Designing a minibinder against a Fluviicola glyoxalase

The site on this glyoxalase from Fluviicola mixes aliphatic and aromatic side chains with amides, charged groups and a short loop. A binder must cover the nonpolar surface while offering partners to any polar groups it takes out of water. Our starting point is a helical minibinder of 72 residues.

Target sequence: MMRSSLLPEIFFDESVDSSGLELFQNQHLRAILKYQNDYLNLLVLDCCKQMNPNLSNLPQKERNRFIRQTIQNNQALRNQCVGLIVSFLELDQFTWYLNHKTDCNKRILQMVEKRVLKD

Starting binder: MLEEKKKELKRLEEILEQLEERKEKFQKLSDVAKENGHEEAYNIAFSGLMSLIIDVMAMISKVKEEIEELES

This is the structural model for those sequences.
């Protein structure tokens, strides 16, 4: 019985049911983030390197901690990341996004962190 | 190395071309966003794309200067 693994994946959000966001993520966001891997790295890592010129010399654990903290603490960077991802949506995807922004933005930022931190 | 910088420049120029192409496609969504009351969300998304384009243009300029220094 795998009920416990199902419960953590269900998000009770007033603006979006969990299956709708998961479907949007799987059908559209994953492909966009994979396509944008170089763009995301340029955007995020350039910002982080400007704040800490020694970033490339840090051990991976310390580098990842700094990058995560920068994304979490920098509203402008978060807006730029979300905007970059969203700008690659097609019309019907963008329309869906516009009606589900809050939850979709949270998921987008989680996916961005995963992409840039695995380096 | 000069060869590494020229390879970096070519990669950045390819990225810029791809981003400019996407900018043109995304601009076509502006009227739909405005007509549905979502102009601010469109502007934020466009601003994110433009931020990267501007950053890449600056990177290209810097790499070109570095190449010029190495070739002198």
């Amino acid at each position: 019985m795998m009920r416990s693994s199902l419960l953590p994946e269900i998000f009770f959000d007033e603006s979006v049911d969990s299956s709708g966001l998961e479907l949007f993520q799987n059908q559209h966001l994953r492909a966009i983030l994979k396509y944008q891997n170089d763009y995301l790295n340029l955007l995020v890592l350039d910002c982080c390197k400007q704040m800490n010129p020694n970033l490339s010399n840090l051990p991976q654990k310390e580098r990842n901690r700094f990058i995560r903290q920068t994304i979490q603490n920098n509203q402008a960077l978060r807006n730029q990341c979300v905007g970059l991802i969203v700008s690659f949506l097609e019309l019907d995807q963008f329309t869906w996004y516009l009606n589900h922004k809050t939850d979709c933005n949270k998921r987008i930022l989680q996916m961005v962190e995963k992409r840039v931190l695995k380096d | 190395m000069l060869e590494e910088k020229k390879k970096e420049l070519k990669r950045l120029e390819e990225i810029l071309e791809q981003l400019e192409e996407r900018k043109e496609k995304f601009q076509k969504l502006s009227d739909v966003a405005k007509e549905n009351g979502h102009e601010e969300a469109y502007n934020i998304a466009f601003s994110g794309l433009m931020s990267l384009i501007i950053d890449v243009m600056a990177m290209i300029s810097k790499v070109k200067e570095e190449i010029e220094e190495l070739e002198s």

All structures and outcomes here come from a computer model's assessment of predicted complexes, not from measurement. Substitutions are always in the binder, and each round is built on and compared with the running best.

Round 1. H38M/L49I comes out far behind the starting design in the prediction. On the binder's second helix, H38 originally rests against target L98, and L49 against target S87. Methionine gives up a polar ring and isoleucine branches closer to the backbone, but the variant cannot be placed reliably on the target, so neither can be singled out.

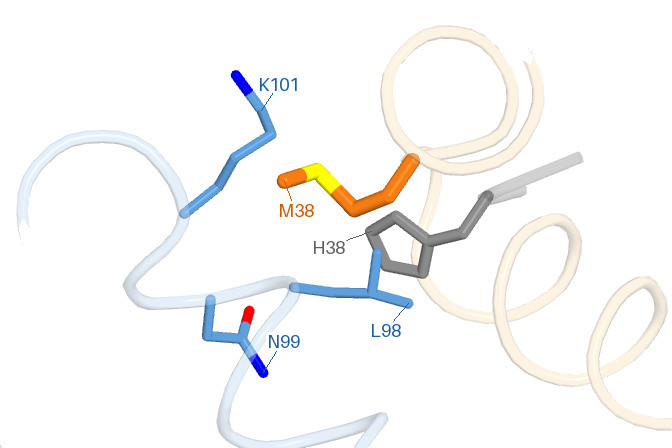
H38M beside target L98, N99 and K101, with the old side chain gray, the new one orange and target residues blue. These views use one predicted model apiece and draw its polar contacts as dashes; only those that persist from model to model count as bonds in the text.

Round 2. V32K/S51Q also falls far behind, with no dependable predicted complex. Binder V32 had a nonpolar contact with target L91, and binder S51 a hydrogen bond to target Q80. Lysine brings charge toward a leucine, while glutamine may be too long to reproduce the serine's bond.

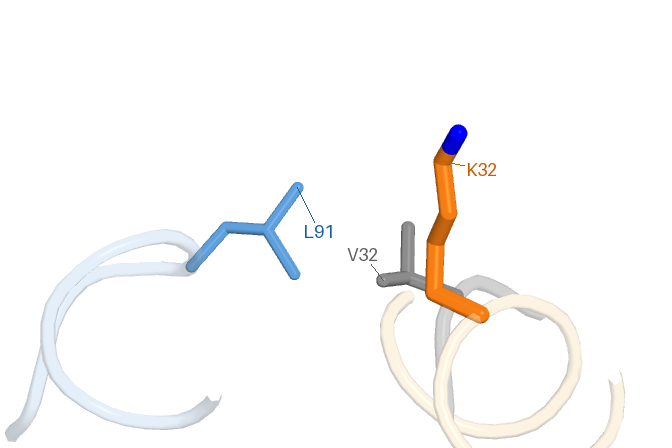
V32K next to target L91.

Round 3. With F26G/A41V, the design lands far behind and its placement is uncertain. Glycine removes the first-helix ring that lay against target S87 and F94, and it tends to destabilize helices. Valine adds bulk where binder A41 only grazed target L98 and K101. Either could contribute.

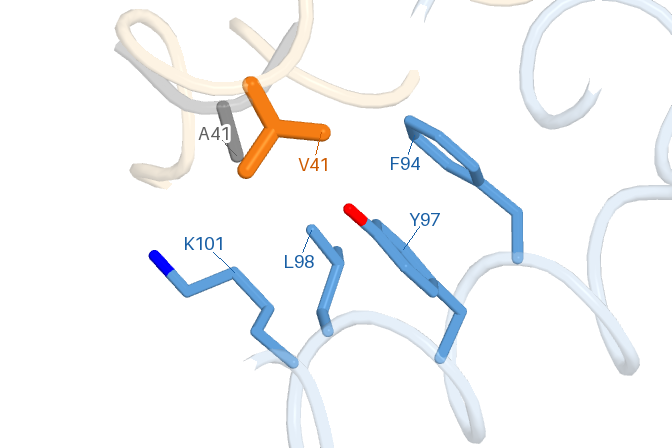
A41V with target F94, Y97, L98 and K101.

Round 4. The prediction puts F26R/M59E far behind, without a trustworthy binding arrangement. Arginine brings charge to where binder F26 met target F94. Binder M59 lay against target L42 and D46, so a glutamate there may be repelled by the aspartate.

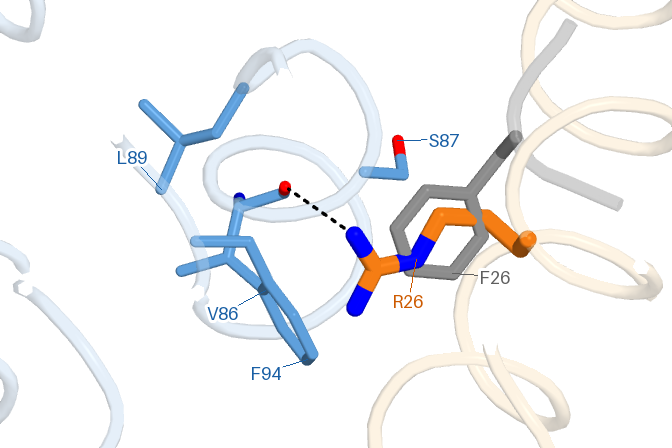
F26R with target V86, S87, L89 and F94.

Round 5. F26N/I44N comes out behind. Binder N26 loses target F94 and only brushes S87, while position 44 remains marginal near target G83. Binder A45 also loses target V86, and binder L52 loses target L43. A small amide is plausibly poor cover for the target's phenylalanine, although the substitutions are not tested separately.

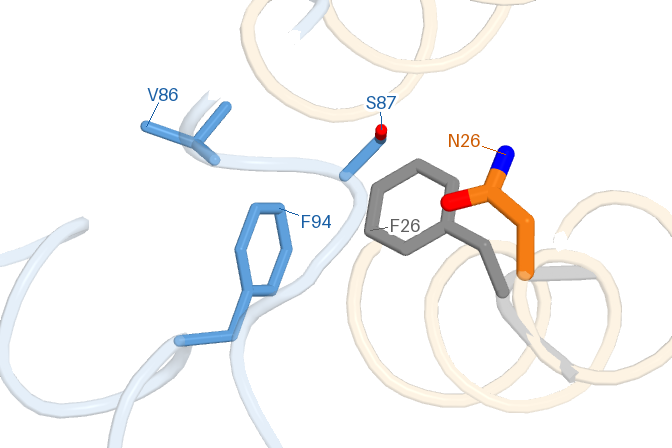
F26N with target V86, S87 and F94.

Round 6. R22I/L52Y ends far behind, and the model cannot settle on a complex. Binder R22 had hydrogen bonds to the backbone of target S87 and L89 and a salt bridge to E90, none of which an isoleucine side chain can supply. Tyrosine may also crowd the space binder L52 filled among target Y39, L43 and L84.

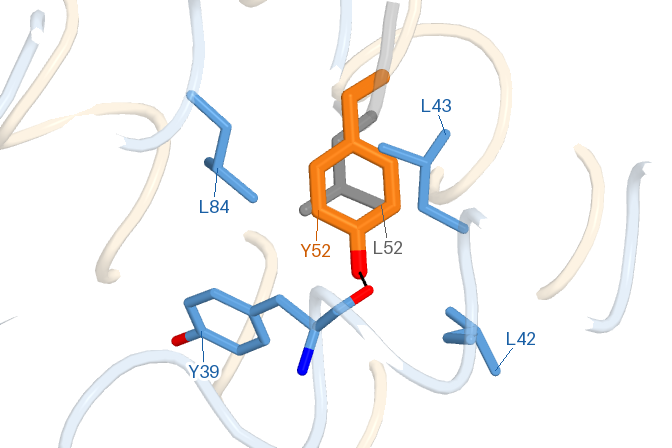
L52Y among target Y39, L42, L43 and L84.

Round 7. H38R/Y42L trails far behind in the prediction. Both substitutions remove rings, binder H38 from target L98 and binder Y42 from target F94. Losing those flat surfaces may matter, but the new contacts are too uncertain to tell.

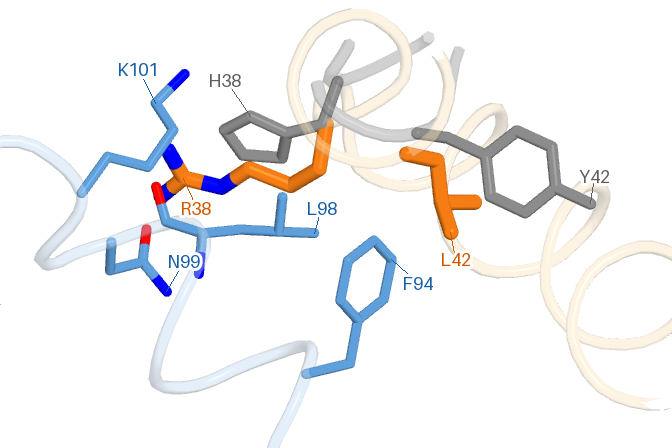
H38R/Y42L laid onto the earlier design's pose, with target F94, L98, N99 and K101.

Round 8. F26L/L29F/A45I/D55W comes out about level. Binder L26 keeps target F94, F29 adds target E90, I45 reaches target F94 and Y97, and W55 lies against target D46 in place of a like charge. However, binder L19 and L52 lose target Y39, and binder R22 loses its backbone partner at target S87. Gains and losses may cancel, and the starting design remains the running best.

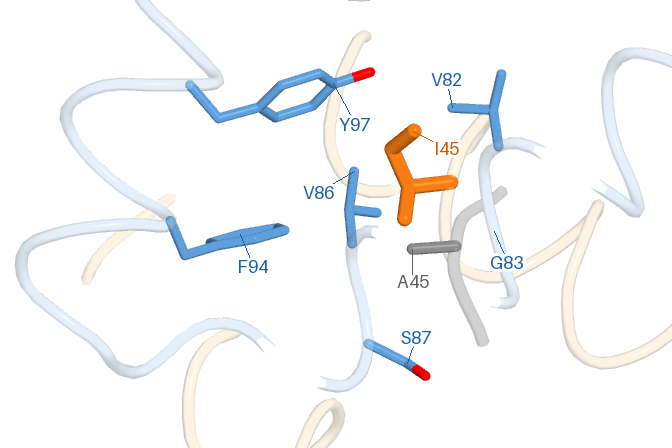
A45I with target G83, V86, S87, F94 and Y97.

Round 9. R22E/F26V/L29M/A45Q drops far behind, leaving no credible interface to inspect. Glutamate reverses the charge that paired with target E90, valine and methionine reshape the cover over target F94, and glutamine may not fit where binder A45 met target G83 and V86.

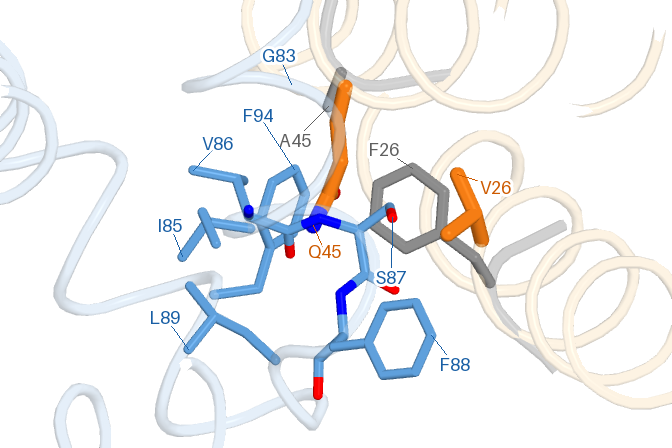
A45Q/F26V laid onto the earlier design's pose, with target G83, V86, S87 and F94.

Round 10. A33R/D55E also comes out far behind. Binder A33 only skimmed target F94, so a long, charged arginine is a considerable change, and glutamate retains the negative charge that sat near target D46. Without a reliable complex, the cause stays open.

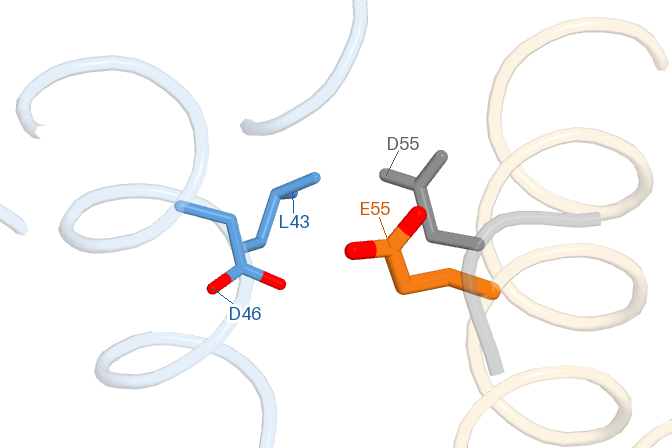
D55E near target L43 and D46.

Round 11. Q18I/L19V/R22N/A41F finishes far behind and cannot be positioned with confidence. Isoleucine cannot keep binder Q18's hydrogen bond to target Y39, and valine shortens binder L19, which touched the same ring. Asparagine lacks arginine's reach and charge, while phenylalanine may crowd target L98 and K101.

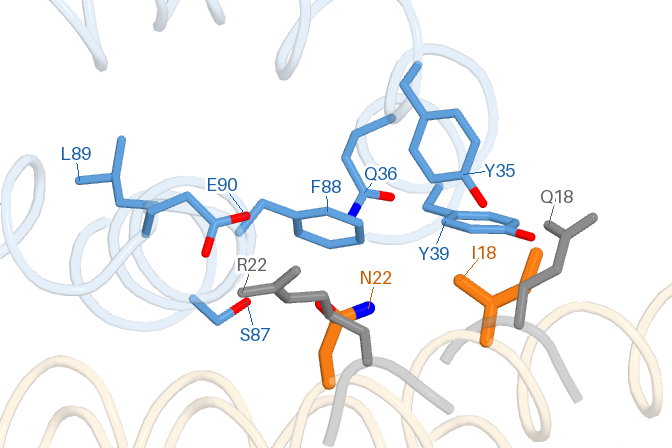
R22N/Q18I with target Y35, Y39, S87, L89 and E90.

Round 12. R11Y/Q27K/L29Y/K62R comes out far ahead in the prediction and becomes the running best. Binder Y29 keeps the leucine's contacts with target L91 and F94, adds E90, and hydrogen bonds to the backbone of L89 and L91, illustrating how tyrosine serves both nonpolar and polar partners. Previously unengaged positions join in: binder Y11 lies against target Y39 and L42 and bonds to the Y39 backbone, and binder R62 forms a salt bridge with target D46. Binder K27 makes no lasting contact. Meanwhile, binder Q18 moves its hydrogen bond from target Y39 to Y35, and binder R22 loses its salt bridge. The credit belongs to the set.

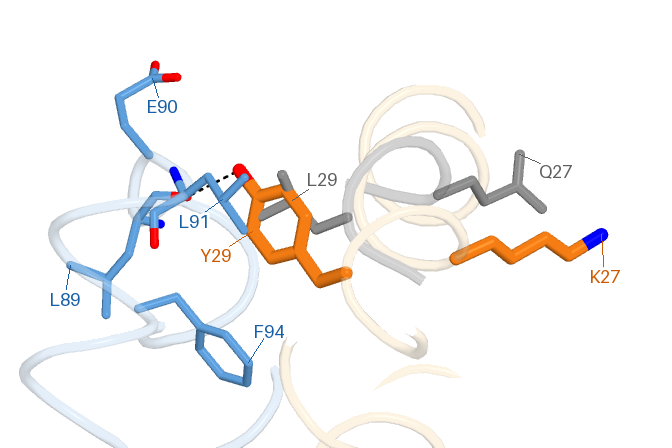
L29Y/Q27K with target L89, E90, L91 and F94.

Round 13. I15F/N36M moves ahead, and both substitutions are carried forward. Binder F15 keeps target Y39 and extends to L84, while binder M36 meets target T95 and L98, where asparagine had no steady partner. The added nonpolar coverage probably outweighs the loss of binder Y11's hydrogen bond.

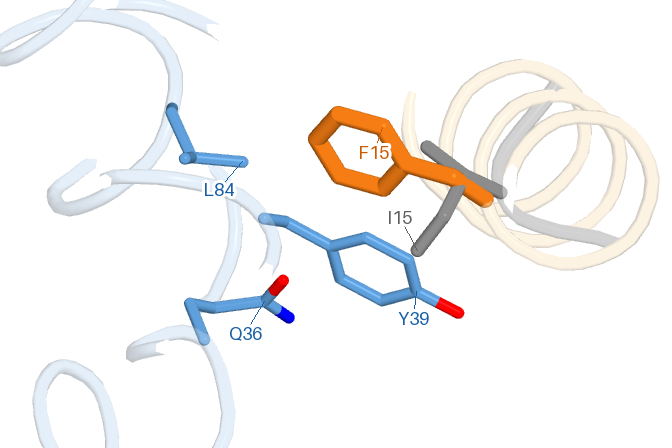
I15F with target Q36, Y39 and L84.

Round 14. The prediction places E8L/Y11T ahead, making this the running best. Binder L8 settles against target L42, which glutamate scarcely reached. The smaller T11 keeps target Y39 but gives up D38 and L42. Binder Q18 regains its bond to target Y39, and binder M59 regains target L42. Leucine may be the better partner for that leucine, though the effects are not isolated.

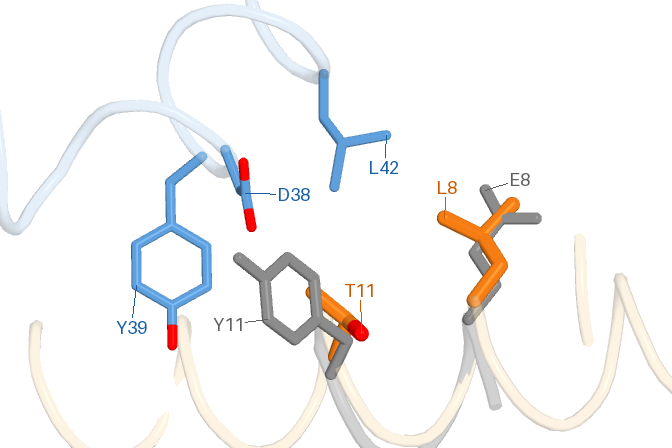
Y11T/E8L with target D38, Y39 and L42.

Round 15. L12R/R22Q/V32A/L52N finishes roughly even and is not kept. Binder Q22 hydrogen bonds to target S87 and the L84 backbone, replacing arginine's bonds to the S87 and L89 backbone. Binder N52 loses target L84 but bonds to Q80. Binder R12 takes over target L42 from binder L8, and A32 nearly loses target L91. The new polar contacts may offset the lost packing.

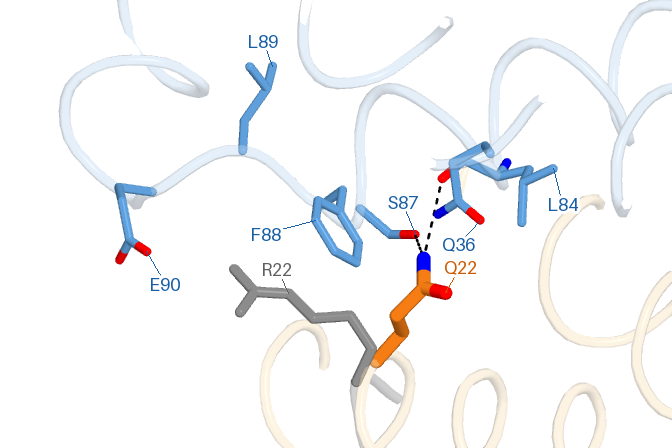
R22Q with target L84, S87, F88 and L89.

Round 16. E14K/S51V comes out about level, so the running best stands. Binder position 14 only grazes target Y39 with either charge. Binder V51 still touches target Q80 but loses the serine's hydrogen bonds, and binder Q18 loses its bond to target Y39. These bonds appear dispensable in this setting.

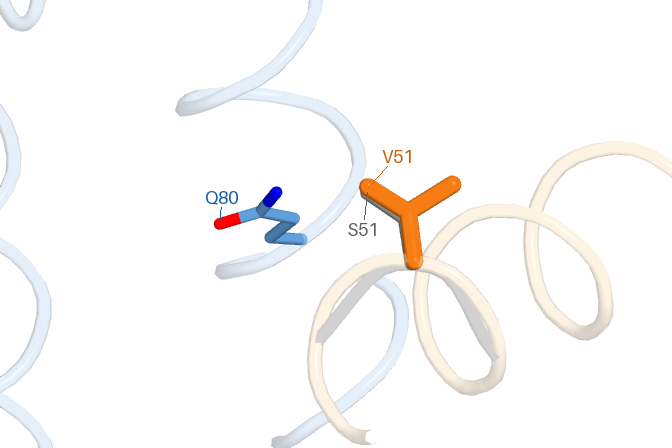
S51V beside target Q80.

Round 17. Y29K/S51Y roughly ties in the prediction and is set aside. Binder K29 retains target L91 and F94 and the bond to the L89 backbone, suggesting that a hydrocarbon stem with a donor tip can do much of tyrosine's job. Binder Y51 nearly leaves target Q80, and binder Q18 trades its bonds to target Y35 and Y39 for one to Q36.

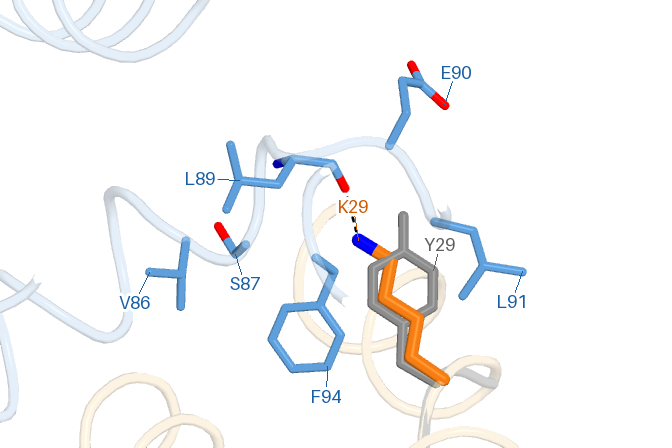
Y29K with target L89, E90, L91 and F94.

The overall best is the design from round 14, which comes out far ahead of the start with a confidently predicted interface. It carries E8L/R11T/I15F/Q27K/L29Y/N36M/K62R.

Final binder: MLEEKKKLLKTLEEFLEQLEERKEKFKKYSDVAKEMGHEEAYNIAFSGLMSLIIDVMAMISRVKEEIEELES

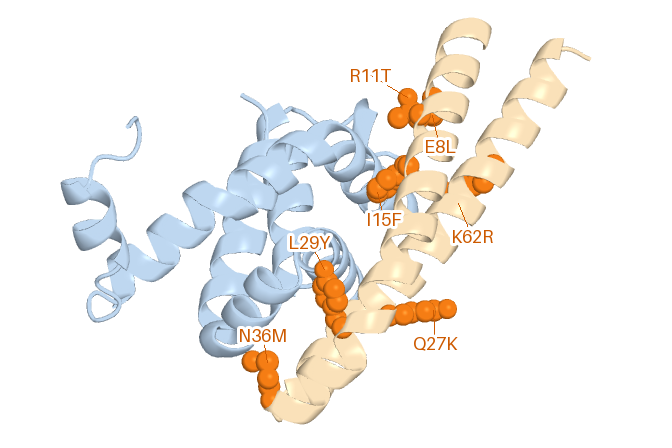
The final complex, with the target pale blue, the binder pale orange and side chains that differ from the start as orange spheres.

For this target, the predictions favor extended nonpolar coverage from the binder's first helix: L8 on target L42, F15 on target Y39 and L84, a sizable hydrophobe at 26 on target F94, and M36 on target T95 and L98. They also favor hydrogen-bond donors long enough to reach the target backbone, such as arginine at binder position 22 and tyrosine at 29, with glutamine and lysine respectively tolerated alongside other changes.

On the second helix, the favored design keeps the rings of H38 and Y42 against target L98 and F94, L52 against target L43 and L84, and M59 against target L42, and it pairs R62 with target D46. Binder position 51 tolerates valine or tyrosine in the improved background, and 52 can take an asparagine that finds a polar partner.

The predictions disfavor designs with a small or polar residue at binder position 26, isoleucine, glutamate or asparagine at 22, or glutamate near target D46. Because every substitution comes with others, these preferences are inferences from combinations.